Student: How does a helical binder grip a surface where greasy and aromatic side chains lie among charged ones? That is the problem on this DUF3168 domain-containing protein.

The target is: MNYQAIRAAYEAPIATACAALSPAVPVFFDNLAASTLTSTSEYVLVNISFGLTTETALKTDFDYVRGSIVCRVHTPKGKGSTRNQTIINAITGAFQTLNATPRAAGAGVYARVGQISGPTFDAPVDLPHYIGRFSCGFTATVYP

The starting binder is: SFERVERIFRKAQRLVRQVRRKLKKTRDPRLRREMLEYVIMITEDVIYMVEDEMPEDDGEYERELKRMLRRLKSNLREFQRLLN

In silico complex, binder last:
């Protein structure tokens, strides 16, 4: 099981989509420090969780992994919702492209995402950010 | 390479036969749905692999790849009907 290749299959499209925005939006994946962020920063926090158990009655010759992706999109508070929604649409658009051509990583990984849950929006009183949150499941298969 | 795609195709067809057998014995709708969704996903991936290996013009292994593709698309339709 190549968890690094599977992770890359989801992280790369998210990072590419955010880098293509104007201005570009930094993305912080699991266990990355975001120490240079300010109250005016735009950024995305991404958590990828791998499933530990798959309920299937099948014996399979292929490796596959299920899991979930959670994205938290941060934009400055008090500036409306449009920029946050634009960033979300860039990421979900990249997921639509991934699902249309699931050969994402070239390491024999075929990556898919499931239905989007959300987005939901929050502007916590003690933080300077407007935060859009969405999540989805994923399924990845490796063909050696 | 054709050899890799053919090996993967044969593994996919073993899975198809297993799914057919288990569906006869499995009544739980959740388990049936999971088996069907999985085999559909695998079948779609192998279709992409065969299409990527297909030559643009009459080329090496074209007949074999077309046969694989017809079988895979037939399997896909069968399982999509069962899922719906």

Tutor: It has to cover nonpolar patches without stranding charges. The binder's first helix lies along a target loop bearing L58, D61 and F62, while its second crosses strands carrying Y64, Y110 and R112. Both reach the target's Y143. All structures and binding changes here come from a prediction model's assessment of each interface, not from measurement.

Student: Take the binder mutant Y38Q/D45V. In its second helix, Y38 touches the target's L58, T60 and Y64, while D45 contacts Y110, hydrogen-bonds to Y143 and forms a salt bridge with R112.

Tutor: The pair is predicted to be harmless. Q38 hydrogen-bonds to the target's T56, and V45 rests against Y110 and T141. New salt bridges elsewhere may offset the lost one. The starting binder stays the best design so far, and only improvements are carried forward.

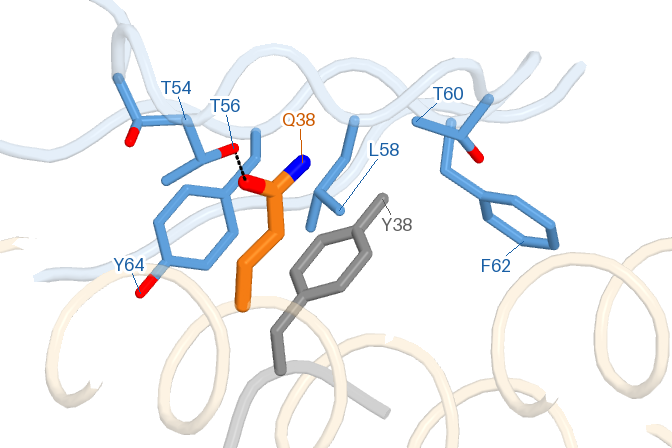
Y38Q, with the old side chain gray, the new one orange and target residues, including T56, L58 and Y64, blue. Each close-up shows one of several predicted models, with close polar atoms joined by dashes; the discussion ignores those that don't recur across predictions.

Student: What about K22V, in the first helix? The lysine touches the target's A57 and hydrogen-bonds to its backbone.

Tutor: Predicted binding is about the same. Valine leans on the target's L58 instead, perhaps trading a polar contact for a nonpolar one.

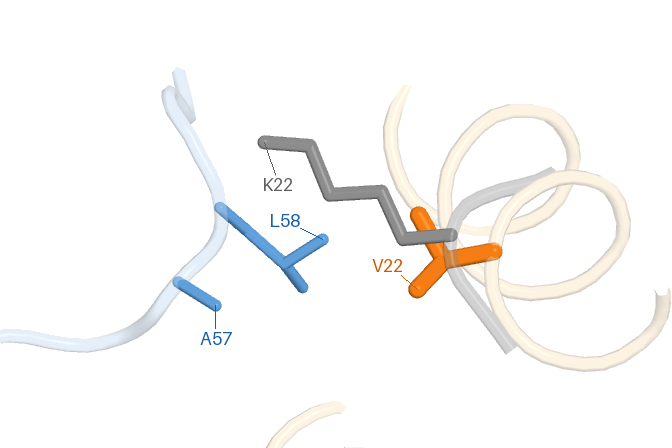
K22V beside target residues A57 and L58.

Student: And Q18Y/M41V? Q18 touches the target's L58 and hydrogen-bonds to the K59 backbone; M41 lies against R112 and T139.

Tutor: This mutant is predicted to bind about as well. Y18 keeps the L58 contact, while V41 only grazes the target, suggesting that neither original side chain is essential.

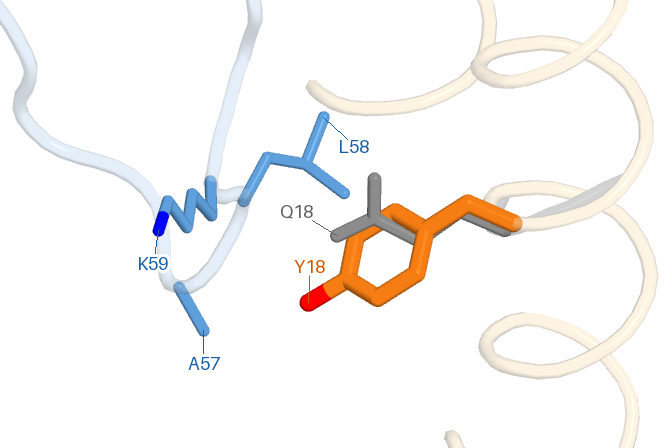
Q18Y near target residues A57, L58 and K59.

Student: R4N/Y48D? R4 hydrogen-bonds to the backbone of the target's Y143. Y48 does likewise with A100 and touches P102 and Y110.

Tutor: Predicted binding hardly moves. N4 has no lasting contact and D48 merely brushes the target's R103 and Y110, so those backbone hydrogen bonds seem dispensable.

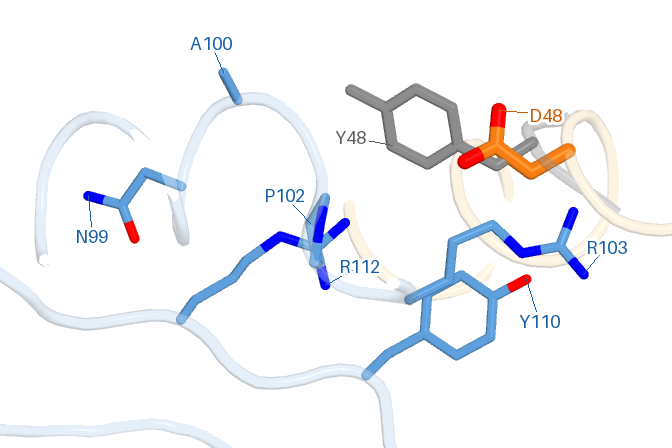
Y48D among target residues A100, P102, R103 and Y110.

Student: K11N/A12W? K11 lies against the target's D61 and F62, and A12 just reaches F62.

Tutor: These substitutions are predicted to be harmless. N11 keeps both neighbors and hydrogen-bonds to D61. Tryptophan makes little more contact than alanine, so its bulk apparently goes unused.

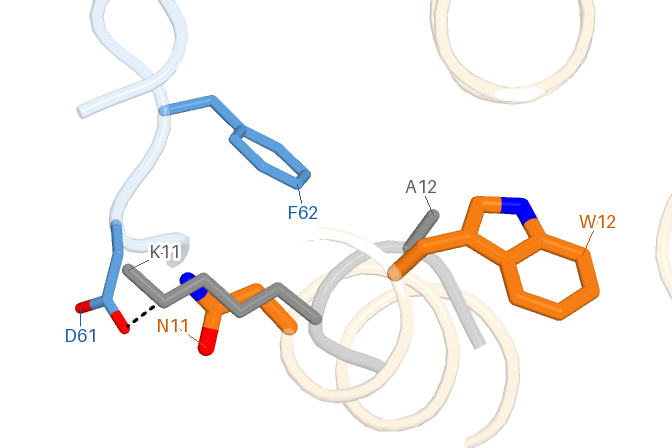
K11N/A12W beside target residues D61 and F62.

Student: L15Y/K22E? L15 sits against the target's L58, and K22 against A57.

Tutor: There is little change in predicted binding. Both new residues touch L58, and Y15 also reaches T60. Tolerance of a charge reversal suggests that position 22 needn't be positive.

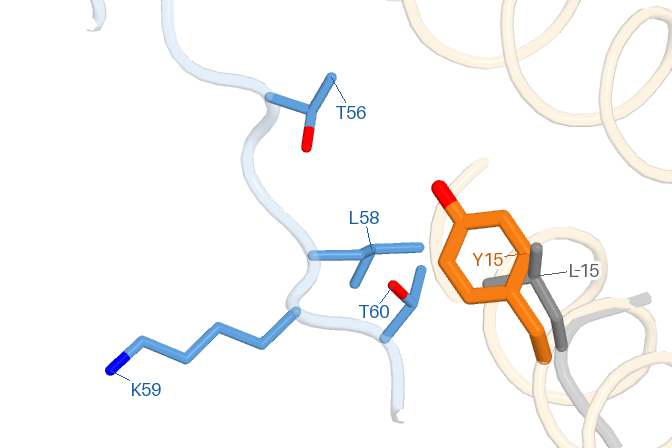
L15Y near target residues L58, K59 and T60.

Student: M41E/Y48F? M41 contacts the target's R112 and T139; Y48 contacts A100, P102 and Y110.

Tutor: Predicted binding is stronger, making this the best design so far. E41 forms a salt bridge with R112 and a hydrogen bond to T139, while F48 settles against R103 and Y110. An acid plausibly suits that arginine, and the ring can still cover its neighbors without a hydroxyl, but neither substitution can be credited alone.

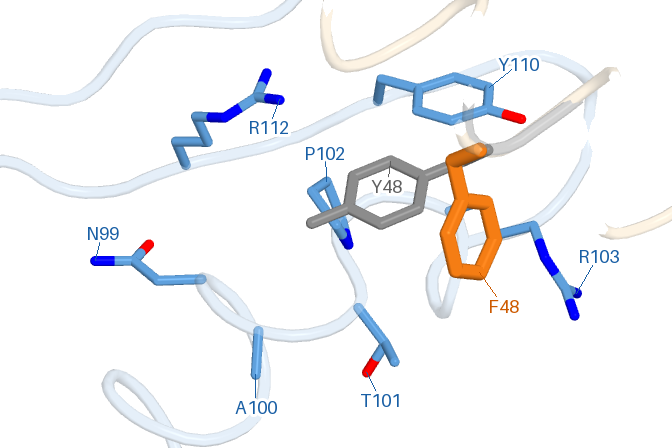
Y48F among target residues P102, R103 and Y110.

Student: On that background, D45M? The aspartate pairs with the target's R112, touches Y110 and hydrogen-bonds to Y143.

Tutor: It is predicted to bind far more weakly. Methionine touches the target's F62, Y110, T141 and Y143 but makes neither polar bond. That loss may matter, although the earlier mutant containing valine tolerated it.

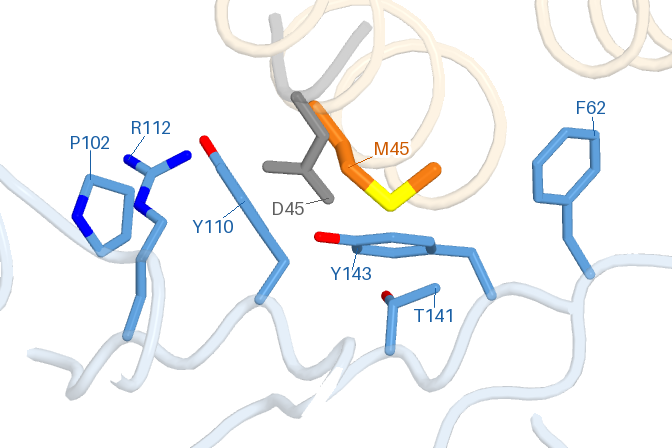
D45M amid target residues F62, Y110, R112, T141 and Y143.

Student: I8T/D45F? I8 touches the target's F62 and Y143, and D45 has those same bonds to R112 and Y143.

Tutor: Predicted binding is roughly unchanged. T8 retains F62, and F45 touches the same residues that methionine did. A flat ring might fit better among the target's aromatics, but the contacts don't explain the difference, and I8T may contribute.

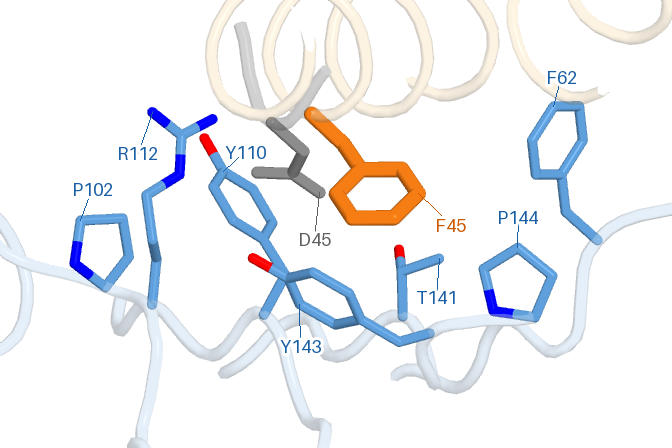
D45F amid target residues F62, Y110, R112 and Y143.

Student: K22G? Here the lysine touches the target's A57 and L58, with a hydrogen bond to the A57 backbone.

Tutor: That is predicted to be harmful. Glycine makes no steady contact, whereas valine and glutamate both reached L58. Having a side chain there probably helps, and glycine may also loosen the helix.

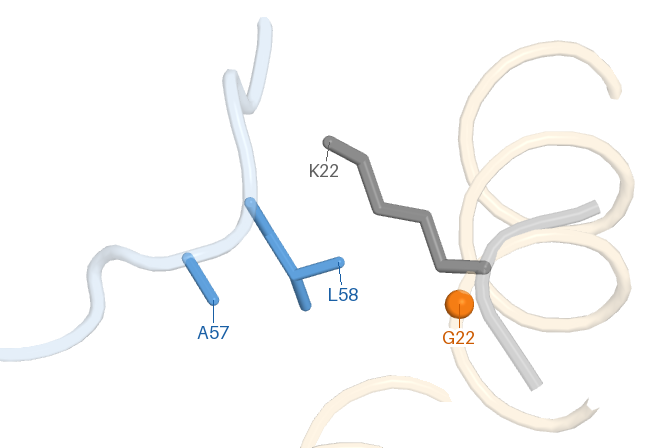
K22G beside target residues A57 and L58.

Student: Y38M? The tyrosine lies against the target's L58, T60 and Y64, hydrogen-bonding to T60.

Tutor: The mutant is predicted to bind more tightly and becomes the best design so far. M38 rests on Y64, and the binder's E34 gains hydrogen bonds with the target's T54 and R66. A flexible, nonpolar side chain may let the helix seat more comfortably.

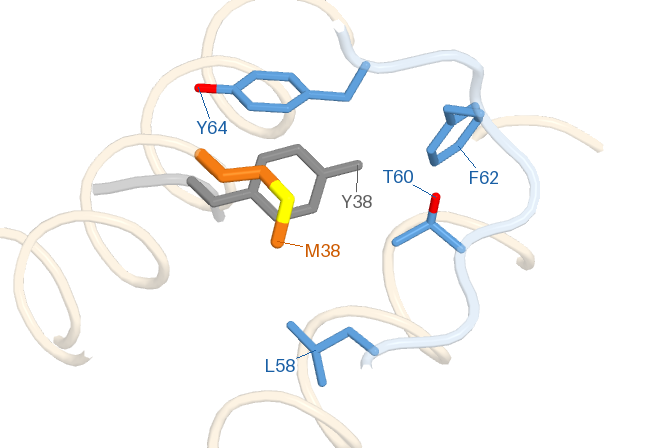
Y38M near target residues L58, T60, F62 and Y64.

Student: L15F? In this design the leucine touches the target's T60.

Tutor: It is predicted to be harmless. The ring spans the target's L58, K59 and T60, while the binder loses contacts with R66, so gains and losses may cancel.

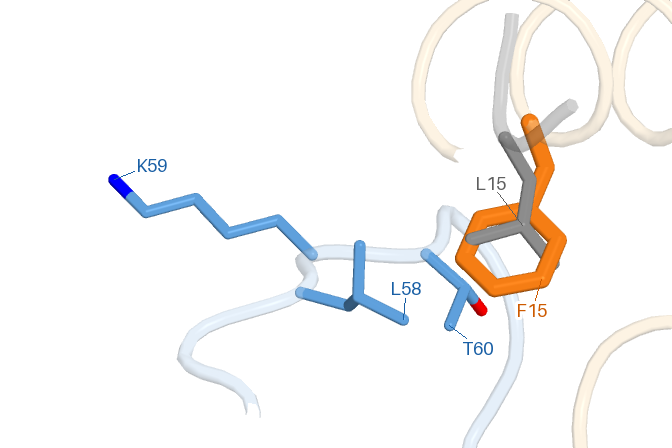
L15F along target residues L58, K59 and T60.

Student: K11L/D45Q? K11 touches the target's D61 and F62; D45 bonds with R112 and Y143.

Tutor: Predicted binding is much weaker. L11 adds contact with the target's P144, and Q45 hydrogen-bonds to T141 and Y143 but cannot form the salt bridge. Neutral hydrogen bonds may be a poor replacement here, though the leucine could share the blame.

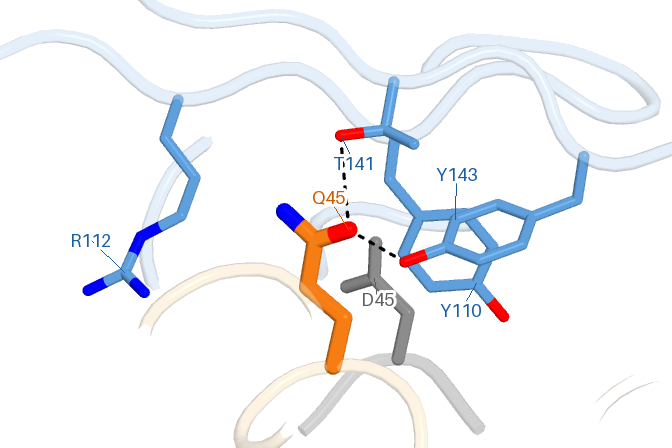
D45Q among target residues Y110, R112, T141 and Y143.

Student: M49A? This second-helix methionine touches the target's Y110 and Y143.

Tutor: The substitution is predicted to be very harmful. Alanine still meets Y143 but loses Y110, and the binder's D45 loses its hydrogen bond to Y143. Methionine's length probably fills the space between those rings.

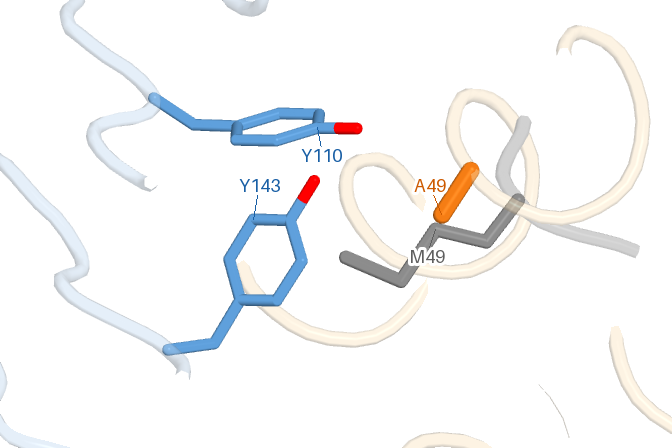
M49A beside target residues Y110 and Y143.

Student: What about D45M with M38 present? The aspartate still contacts the target's Y110, R112 and Y143.

Tutor: Again it is predicted to bind far worse. M45 makes the same contacts as before, without the polar bonds. The binder's E41 picks up a salt bridge to R112, which apparently cannot compensate.

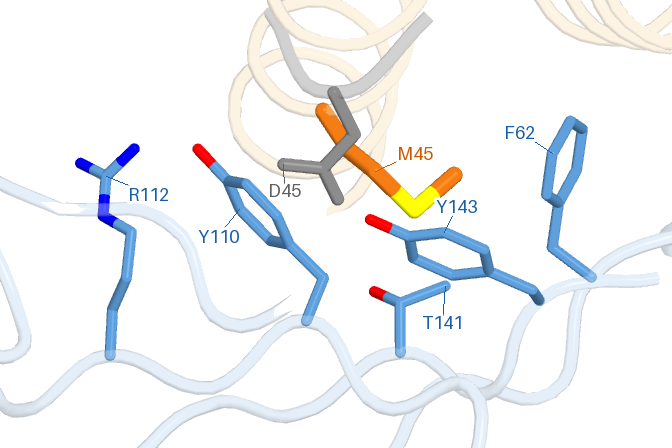
D45M with target residues F62, Y110, R112 and Y143.

Student: I42L/D45L? I42 touches the target's F62, T141 and Y143, next to D45's contacts with Y110, R112 and Y143.

Tutor: Predicted binding is far weaker. L42 touches F62, Y64 and T139, while L45 meets P102, Y110 and R112. Neither holds Y143 now, a plausible cause, but their effects can't be separated.

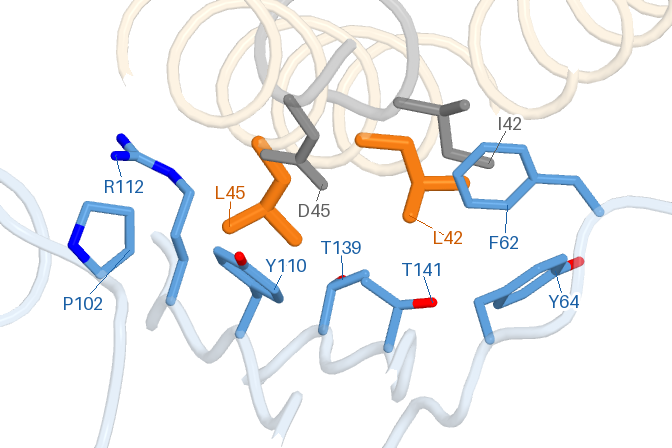
I42L/D45L among target residues F62, Y64, Y110 and R112.

Student: K11N/V19A? K11 lies against the target's D61 and F62, and V19 only skims L58.

Tutor: Together they are predicted to be helpful, giving a new best design so far. N11 touches F62, and the binder's A19, L15 and Q18 all engage L58. Alanine may let the helix approach the loop more closely. K11N brought no gain alongside A12W, but that different background doesn't isolate V19A.

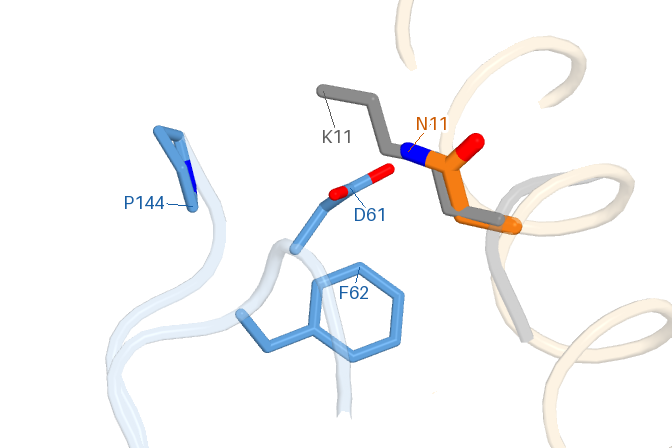
K11N near target residues D61, F62 and P144.

Student: L15V? The leucine now rests on the target's L58.

Tutor: This mutant is predicted to bind worse. Valine touches T60 instead, and the binder's I42 loses the target's Y143. Since larger rings were tolerated at position 15, valine may be too short, or its branching may suit the helix poorly.

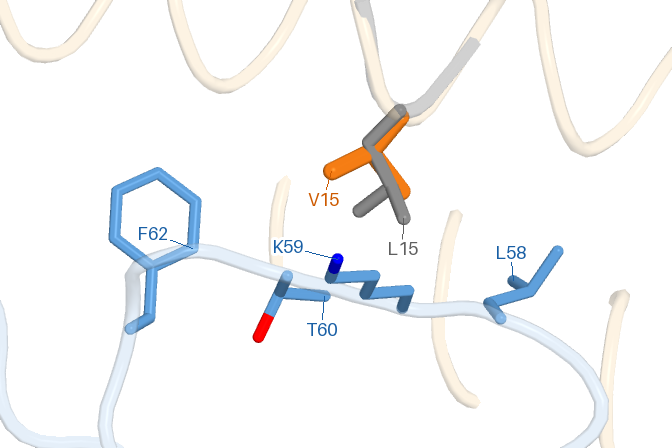
L15V near target residues L58, T60 and F62.

Student: Which design comes out best overall?

Tutor: The one carrying K11N/V19A/Y38M/M41E/Y48F. It is predicted to bind far better than the start, with a confidently modelled interface.

Its sequence is: SFERVERIFRNAQRLVRQARRKLKKTRDPRLRREMLEMVIEITEDVIFMVEDEMPEDDGEYERELKRMLRRLKSNLREFQRLLN

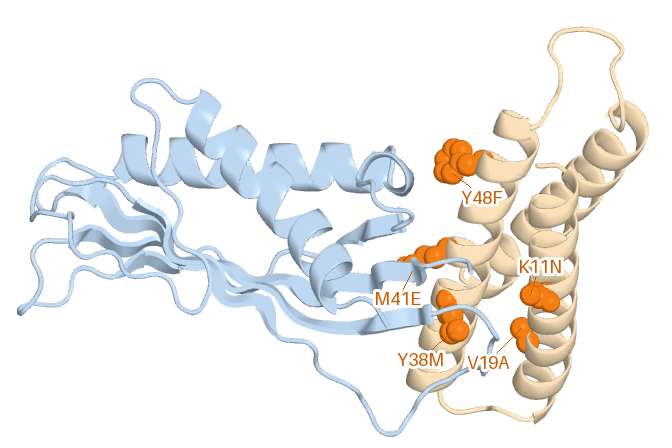
The final complex, with the target pale blue, the binder pale orange and side chains that differ from the start as orange spheres.

Student: So what does this target want from a binder?

Tutor: The predictions favor nonpolar cover for its aromatic residues, with acids beside its arginines. In the binder's second helix, that means a long side chain like M49 against the target's Y110 and Y143, I42 against F62 and Y143, and flexible M38 against Y64. D45 suits the target's R112 and Y143, with the binder's E44 and D52 also pairing with R112 and R103. E41 and F48 are favored as a pair.

Along the first helix, the predictions favor leucine or a ring at 15, a side chain reaching the target's L58 at 22, and N11 together with small A19. They argue against alanine at 49, glycine at 22, valine at 15 and methionine at 45. Other replacements for D45 are risky: mutants containing valine or phenylalanine held level, those containing glutamine or leucine were predicted to bind far worse, and none improved on aspartate.